# Minibinder mutations against a PadR-family regulator

The site on this target, a bacterial transcription regulator PadR N-terminal domain-containing protein, poses a mixed chemical problem. Aromatic rings and a proline-rich loop offer nonpolar surface, but charges of both signs lie close by, and covering a charge without giving it a partner is costly. All structures and binding outcomes here are computed predictions, with no experiment behind them.

Target sequence: MEPNLVQFKKGVLELCVLALLAKADSYGYDIASRLSDAIDMGEGTIYPLMRRMQKDGLVSTYFVESPSGPPRKYYTLTEQGRQSLNSQRTAWTAFTKAVHAVLGSDDTPSPAPAASSPTPTTLTVQKTVRNTQA

Starting binder, 93 residues: GLSLAEQVIRRLRAQPDINHEIAEFPANGRRYRVVVRIFPMPADPEEVILNVRLEDIDTGELVAARARAAAADDPPDEAAIDREVSRVAARLN

Predicted structure:
Amino acid sequence: MEPNLVQFKKGVLELCVLALLAKADSYGYDIASRLSDAIDMGEGTIYPLMRRMQKDGLVSTYFVESPSGPPRKYYTLTEQGRQSLNSQRTAWTAFTKAVHAVLGSDDTPSPAPAASSPTPTTLTVQKTVRNTQA
Amino acid sequence: GLSLAEQVIRRLRAQPDINHEIAEFPANGRRYRVVVRIFPMPADPEEVILNVRLEDIDTGELVAARARAAAADDPPDEAAIDREVSRVAARLN
Repeated sequence: MEPNLVQFKKGVLELCVLALLAKADSYGYDIASRLSDAIDMGEGTIYPLMRRMQKDGLVSTYFVESPSGPPRKYYTLTEQGRQSLNSQRTAWTAFTKAVHAVLGSDDTPSPAPAASSPTPTTLTVQKTVRNTQA
Repeated sequence: GLSLAEQVIRRLRAQPDINHEIAEFPANGRRYRVVVRIFPMPADPEEVILNVRLEDIDTGELVAARARAAAADDPPDEAAIDREVSRVAARLN
């Protein structure tokens, strides 16, 4: 796997887990399997992330008995997790649009931005003074 | 006197089995089994699962079960196991 691609994927993994759980409570293997299929990330990355998300209060867990093996650990989205999903989805949408505009010349003029603030259009070196009027 | 849970805990301690702890006991005119198992989490080497099952021996029914995760480097101790055993045994009250 390309090293650059791995770094991009790591930045979005939590959002992906939240989005999957917003659709249904899921057994940990199913989450890992879906992410492997969709974005090619393995179990060795997904389980530590889910533990961290549980510690942070974004998900909770419960066990379901299995007839022939260990109980299965299921994940469910908490209220805080749902709020985080909404915030992260909005941020991701804005970020990807901005990146696409920088990379794709065809998109550059789409908006004559109403922007009052000149910022963030490109990944140019910003001055340290990117602060606001606050 | 000993509560049912305390009687079950004593049986678990008196009859240790390799890999699993099992106590069989009578209650309410029936025969029951408490099975204590600790499993490694299949895909997460940092966790183990403590599973405690209460089974009706005569019917094969799973009467109650509890499971919880614990850190593999700090696995459930006897007190944690006793608490889960007490909770499943309480289902027979």

Each round mutates the parent sequence, meaning the best design so far, and is compared with it. Mutations carry forward only when the variant becomes the new parent.

## Round 1: R37A and L62K

Binder Arg37, on strand 2, grazes target Gly69, and binder Leu62, in a loop, rests against target Glu65. With R37A and L62K applied, predicted binding to the target is sharply reduced.

The variant has no reliable bound pose, so its contacts are unknown. A lysine near a glutamate might seem attractive, but any such benefit apparently fails to offset the loss of the leucine, the arginine or both.

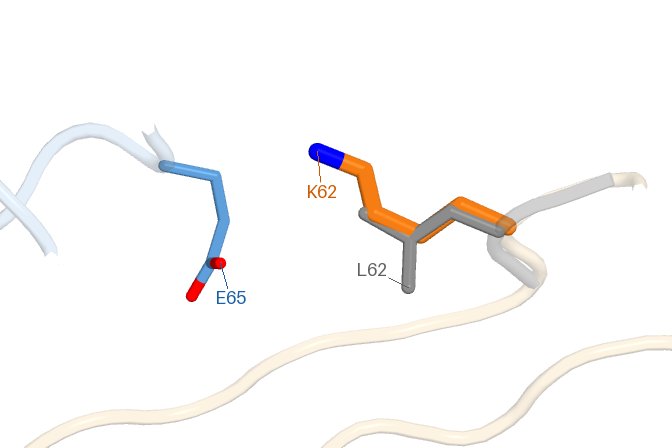
L62K overlaid on the parent's pose near target Glu65, with the old side chain gray, the new one orange and the target's residues blue. These views use one predicted model apiece and draw its polar contacts as dashes; the description keeps to bonds found in a majority of the models.

## Round 2: I49R and L62M

Binder Ile49, on strand 3, lies against target Phe63 and Pro71, while binder Leu62 meets target Glu65. The model says I49R with L62M greatly weakens the interface.

No dependable complex emerges. Methionine is a mild substitute for leucine, so the likelier cause is arginine's charge landing on a nonpolar patch, although the two mutations are not separated.

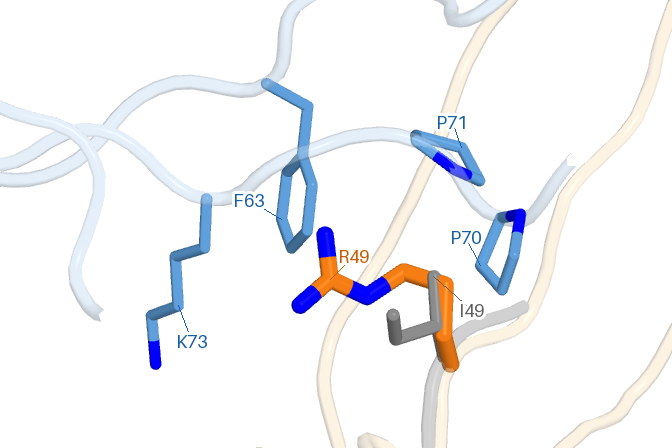
I49R overlaid on the parent's pose, with target Phe63, Pro70, Pro71 and Lys73.

## Round 3: D44L and A65H

Binder Asp44, in a loop, leans on target Tyr47 and forms a salt bridge with target Arg51. Binder Ala65, on strand 4, touches target Glu65. The D44L/A65H variant is predicted to bind less strongly.

Its placement is uncertain. Leucine cannot form the salt bridge, and histidine needs more room than alanine; either could account for the decline.

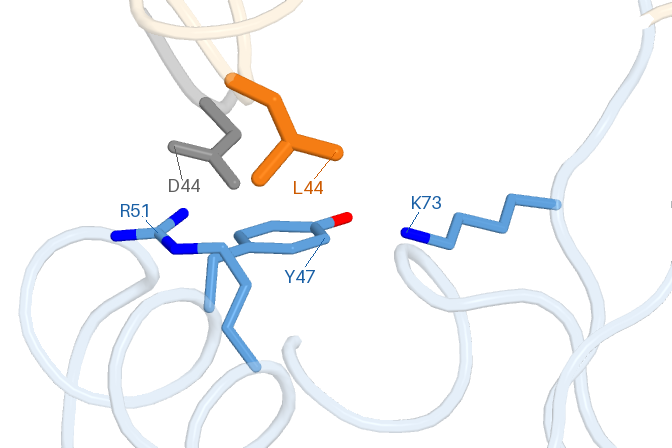
D44L overlaid on the parent's pose, with target Tyr47, Arg51 and Lys73.

## Round 4: I49Y and R68Y

Binder Ile49 covers target Phe63 and Pro71, and binder Arg68, on strand 4, just reaches the same phenylalanine. Introduce I49Y and R68Y and what you get is a steep decline in predicted binding.

The new contacts cannot be assigned with confidence. Tyrosine can stack on such rings, but it may be too bulky for the isoleucine's space, and replacing the arginine may add to the cost.

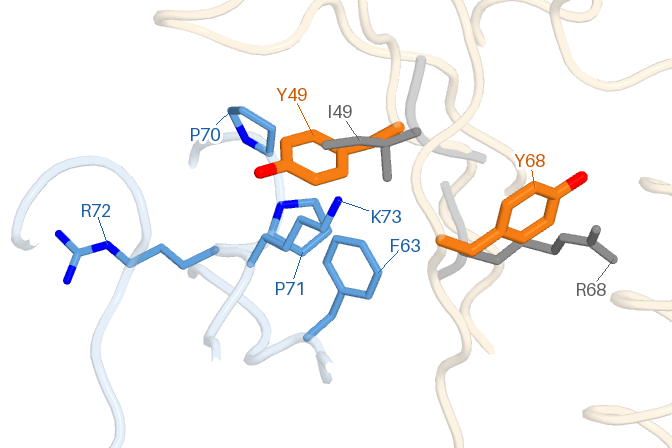
I49Y and R68Y, with target Phe63, Pro70, Pro71, Arg72 and Lys73.

## Round 5: R68P

Binder Arg68, in glancing contact with target Phe63, now changes alone. With R68P applied, binding is expected to be greatly reduced.

The model cannot place this variant reliably. So slight a contact hardly explains the loss. More probably, proline disturbs strand 4, since it lacks a backbone amide hydrogen and restricts the chain's geometry.

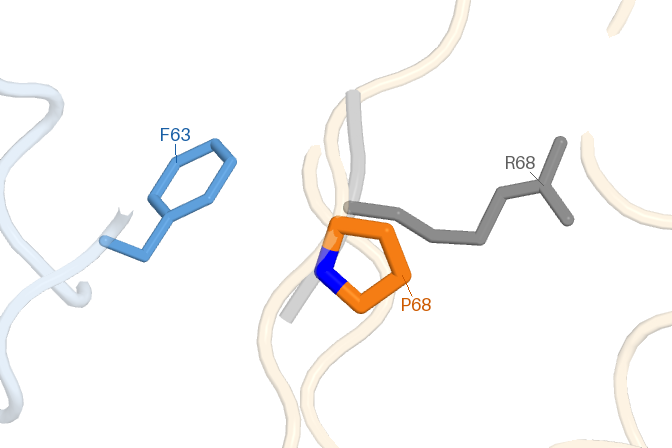
R68P overlaid on the parent's pose beside target Phe63.

## Round 6: N51M and A89L

Binder Asn51, on strand 3, hydrogen-bonds to target Glu65 and touches target Pro71. Binder Ala89, in helix 2, has no lasting target contact. The model says N51M with A89L severely weakens the interface.

The bound arrangement is unresolved. Methionine cannot donate the hydrogen bond, which is a plausible cause, though a larger residue in helix 2 could also affect the binder's fold.

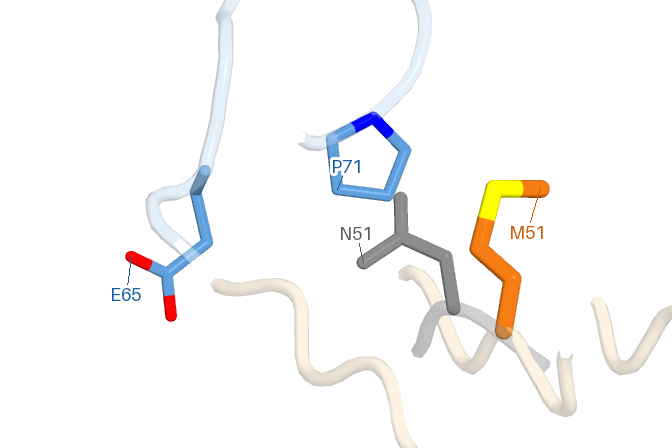
N51M with target Glu65 and Pro71.

## Round 7: E47A

Binder Glu47, on strand 3, lies along target Arg51 and forms a salt bridge with target Lys73. The E47A variant is predicted to bind far less strongly.

There is no trustworthy pose, but the loss belongs to this mutation alone. Alanine removes both charge and reach, suggesting that these basic target residues favor an acidic partner here.

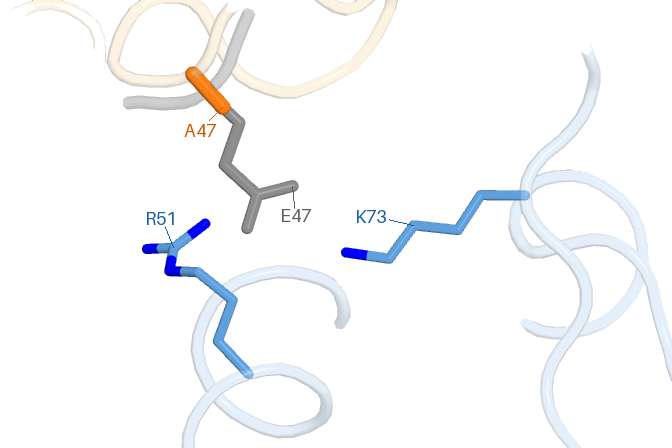
E47A overlaid on the parent's pose, with target Arg51 and Lys73.

## Round 8: A67Y and A69H

On binder strand 4, Ala67 sits against target Phe63 and Pro71, and Ala69 brushes target Phe63 and Lys73. Introduce A67Y and A69H and the result is a large drop in computed binding.

No convincing complex is found. Alanines let a sheet approach closely, so one or both new rings probably hold it away from the target.

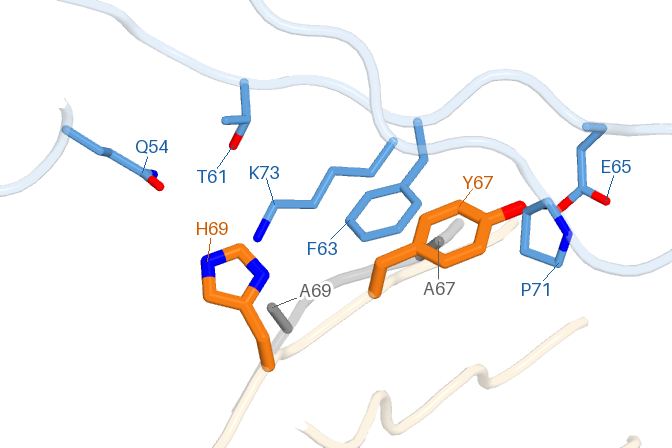
A67Y and A69H, with target residues including Phe63, Glu65, Pro71 and Lys73.

## Round 9: N51I

This mutation replaces binder Asn51, the hydrogen-bond partner of target Glu65 and a neighbor of target Pro71. With N51I applied, modelled binding is much reduced.

The variant's contacts are uncertain. Isoleucine generally suits strands, so the missing polar amide is the likelier explanation. That also fits round 6, where this position likewise becomes nonpolar.

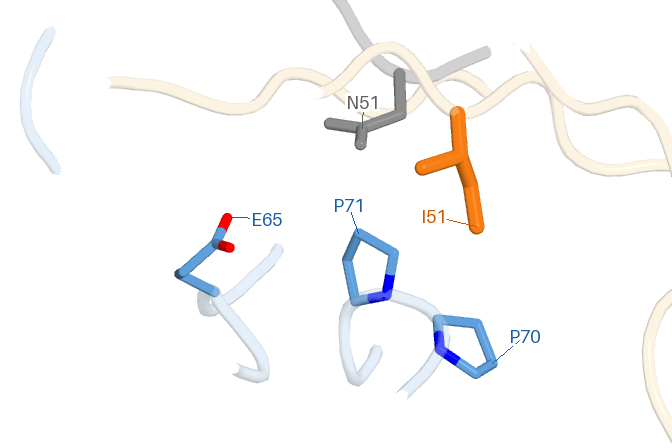
N51I with target Glu65, Pro70 and Pro71.

## Round 10: F39Y and I49E

Binder Phe39, on strand 2, rests on target Pro70 and Pro71, and binder Ile49 on target Phe63 and Pro71. The model says F39Y with I49E drastically weakens the interface.

It gives no reliable pose. Tyrosine adds only a hydroxyl, whereas glutamate would have to shed water to sit on nonpolar rings. Suspicion therefore falls on I49E, without clearing F39Y.

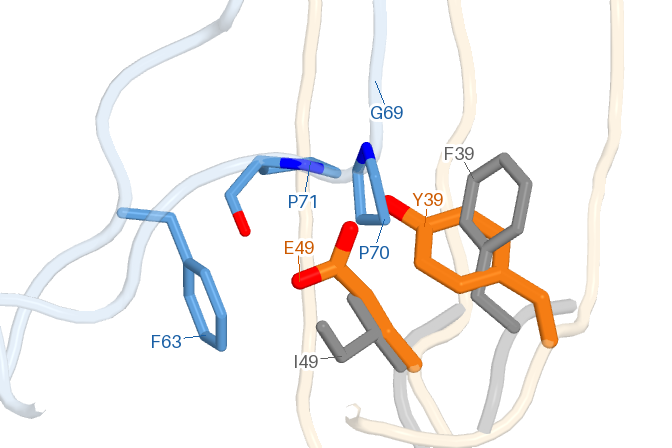
F39Y and I49E overlaid on the parent's pose, with target Phe63, Gly69, Pro70 and Pro71.

## Round 11: R37T and E46Q

Binder Arg37 skims target Gly69, while binder Glu46, in a loop, lies against target Arg51 and pairs with its charge. The R37T/E46Q variant is expected to bind much less strongly.

Its position on the target is unclear. Glutamine keeps glutamate's shape without the charge, so the lost salt bridge may be responsible. However, binder Arg37 is also replaced in round 1 and may matter more than its light contact suggests.

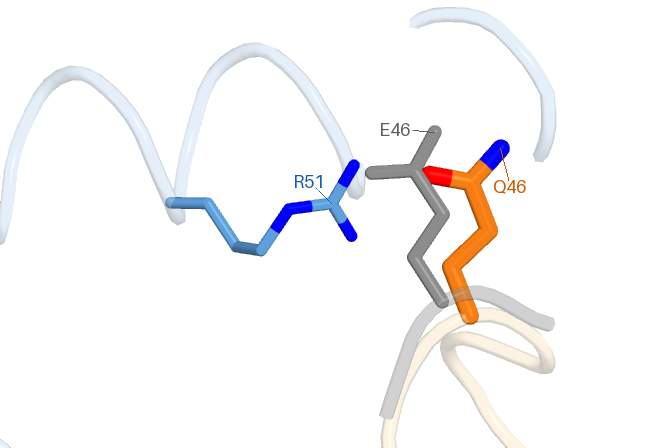
E46Q overlaid on the parent's pose beside target Arg51.

## Round 12: E46D and R66Y

Binder Glu46 packs against and forms a salt bridge with target Arg51, and binder Arg66, on strand 4, lightly touches target Glu65. Introduce E46D and R66Y and what you get is an improvement in predicted binding. This variant replaces the starting design as the parent sequence.

Binder Asp46 keeps the salt bridge but gives up the packing, and binder Tyr66 still only grazes target Glu65. Keeping the acid probably makes the shorter side chain acceptable, but the contacts neither explain the gain nor show which mutation supplies it.

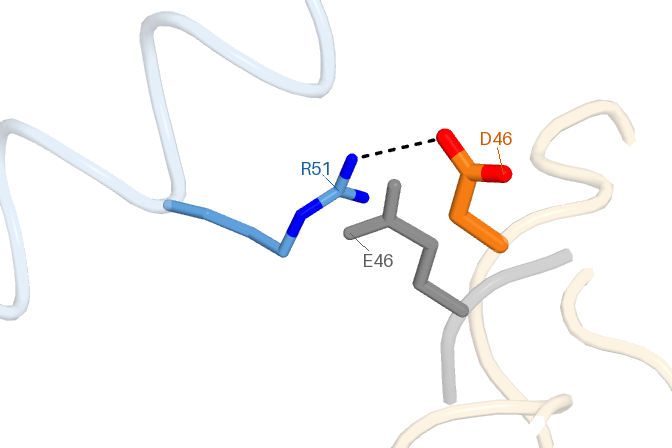
E46D beside target Arg51.

## Round 13: A14S

Binder Ala14 sits in helix 1, without persistent target contact. With A14S applied, predicted binding is roughly maintained, and the parent sequence stays as it is.

Serine makes no steady contact either. A small change away from the interface presumably has little to disturb.

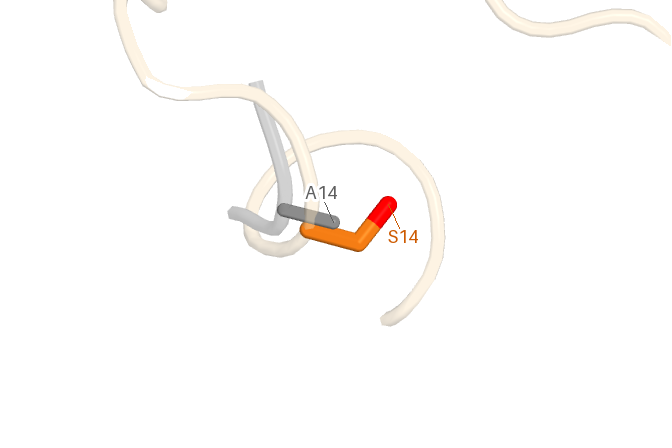
A14S, with the old binder overlaid on the new pose and no target residue close enough to draw.

## Round 14: F39I and E47Q

Binder Phe39 covers target Pro70 and Pro71, while binder Glu47 touches target Arg51 and pairs with target Lys73. The model says F39I with E47Q greatly weakens the interface.

No bound pose is well supported. Isoleucine lacks a flat face for the prolines, and glutamine lacks the charge for a salt bridge. The latter echoes E47A, but either loss could be decisive.

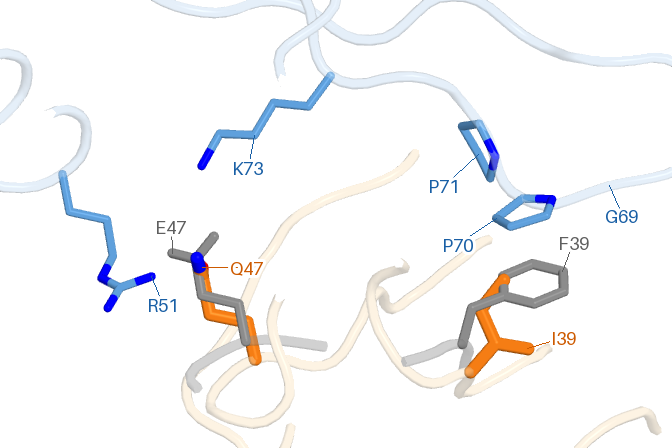
F39I and E47Q overlaid on the parent's pose, with target Arg51, Gly69, Pro70, Pro71 and Lys73.

## Round 15: D44N and L62G

Binder Asp44 contacts target Tyr47 and pairs with target Arg51, and binder Leu62 leans on target Glu65. The D44N/L62G variant is computed to bind far less strongly.

Its contacts cannot be read reliably. Asparagine neutralizes the acid, while glycine removes a side chain and may loosen its loop. Together with round 3, this suggests that the charge on binder Asp44 matters, though neither round isolates it.

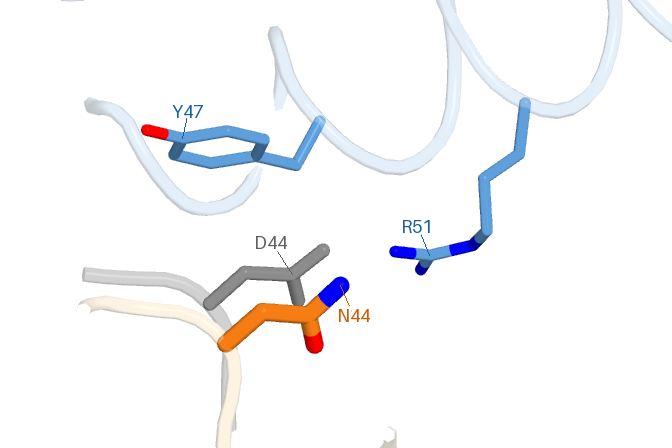
D44N overlaid on the parent's pose, with target Tyr47 and Arg51.

## Round 16: F39W

Binder Phe39 presents its ring to target Pro70 and Pro71. Introduce F39W and modelled binding improves. The mutation joins the parent sequence.

Binder Trp39 keeps the proline contacts and extends to target Gly69, while binder Pro42 now settles against target Pro70. Prolines pack well on aromatic faces and glycine leaves its backbone accessible, so the broader indole probably covers this loop more fully.

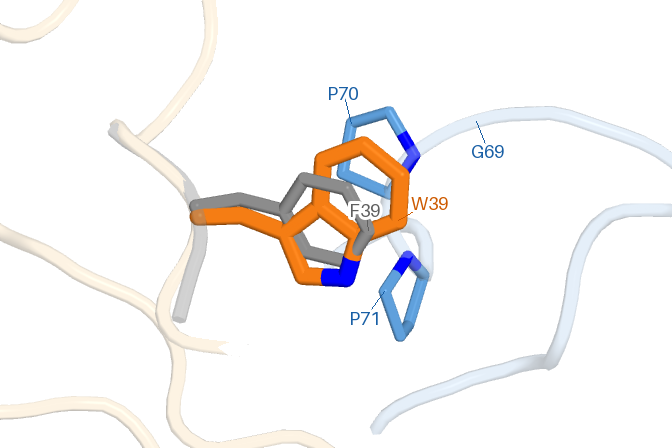
F39W, with the old binder overlaid on the new pose, beside target Gly69, Pro70 and Pro71.

## Round 17: E21R and A43G

Binder Glu21, on strand 1, has no steady target contact. Binder Ala43, in a loop, rests against target Tyr29 and Tyr47 in the current parent. With E21R and A43G applied, predicted binding is enhanced, and both carry forward.

Binder Arg21 also lacks a steady contact, and binder Gly43 only brushes the tyrosines, so contacts do not account for the gain. Glycine might ease the loop's backbone geometry, or the charge reversal might act indirectly.

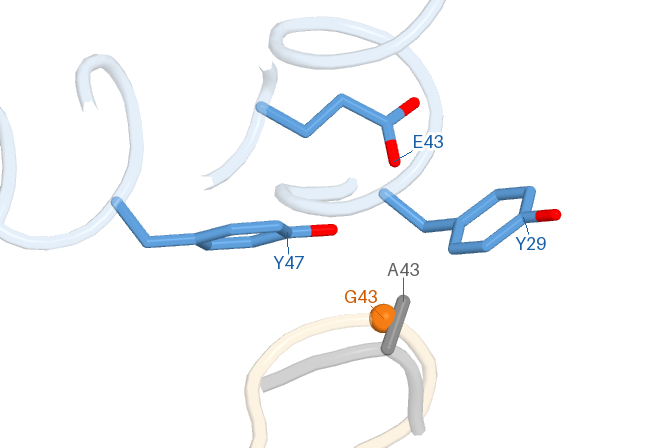
A43G with target Tyr29, Glu43 and Tyr47.

## Round 18: I18R and D46E

Binder Ile18, in a loop, makes no lasting target contact, and binder Asp46 forms a salt bridge with target Arg51. The model says I18R with D46E leaves the interface about as strong, and neither mutation is kept.

Binder Arg18 gains no steady contact, while binder Glu46 keeps the salt bridge and regains its packing against target Arg51. Either acid therefore seems acceptable. This hints that R66Y contributes in round 12, although the accompanying mutations prevent a clean comparison.

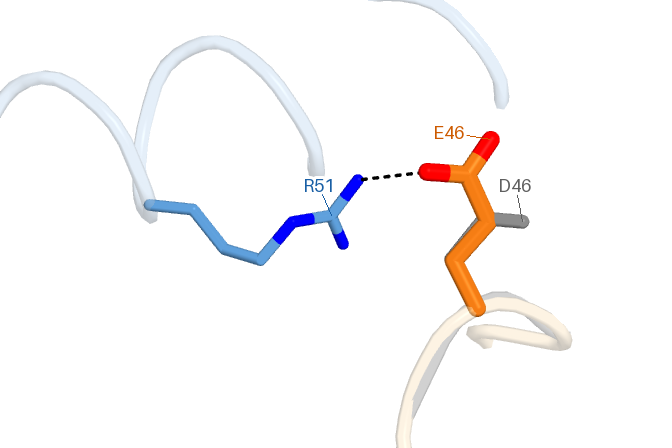
D46E beside target Arg51.

## The final design

The best design is the round 17 variant, which carries E21R, F39W, A43G, E46D and R66Y. It is predicted to bind far better than the start, and its interface is modelled with confidence.

Final sequence: GLSLAEQVIRRLRAQPDINHRIAEFPANGRRYRVVVRIWPMPGDPDEVILNVRLEDIDTGELVAAYARAAAADDPPDEAAIDREVSRVAARLN

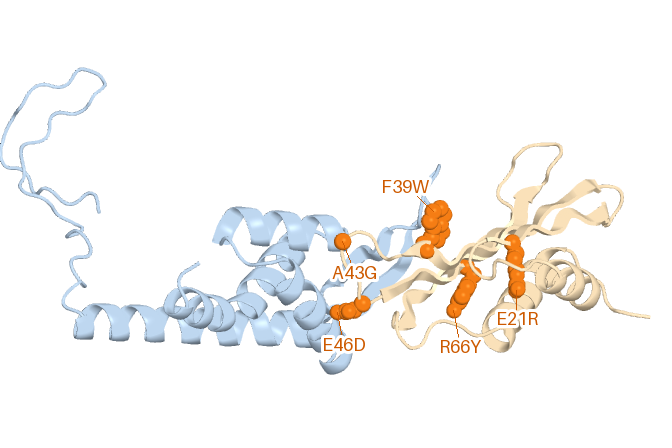
The whole final complex, with the target pale blue, the binder pale orange and side chains that differ from the start as orange spheres.

## What this target wants from a binder

The predictions favor a close nonpolar fit with polar partners around it. A broad aromatic at binder position 39, best served here by tryptophan, covers target Gly69, Pro70 and Pro71. Binder Ile49 and Ala67 meet target Phe63 and Pro71, with binder Met41 and Ala69 also against the phenylalanine. Paired mutations suggest keeping binder position 49 aliphatic and positions 67 and 69 small.

Target Arg51 and Lys73 favor acids at binder positions 44, 46 and 47. The evidence is clearest for binder Glu47, and position 46 appears to accept aspartate or glutamate. Target Glu65 takes a hydrogen bond from binder Asn51, packing from binder Leu62 and Ala65, and a salt bridge from binder Arg53, which no round tests.

The predictions argue against neutralizing those acids, making binder position 51 nonpolar or placing proline at position 68. Less directly, they also discourage charge or extra bulk at binder position 49, rings in place of the strand 4 alanines, and the loss of binder Arg37 or Leu62.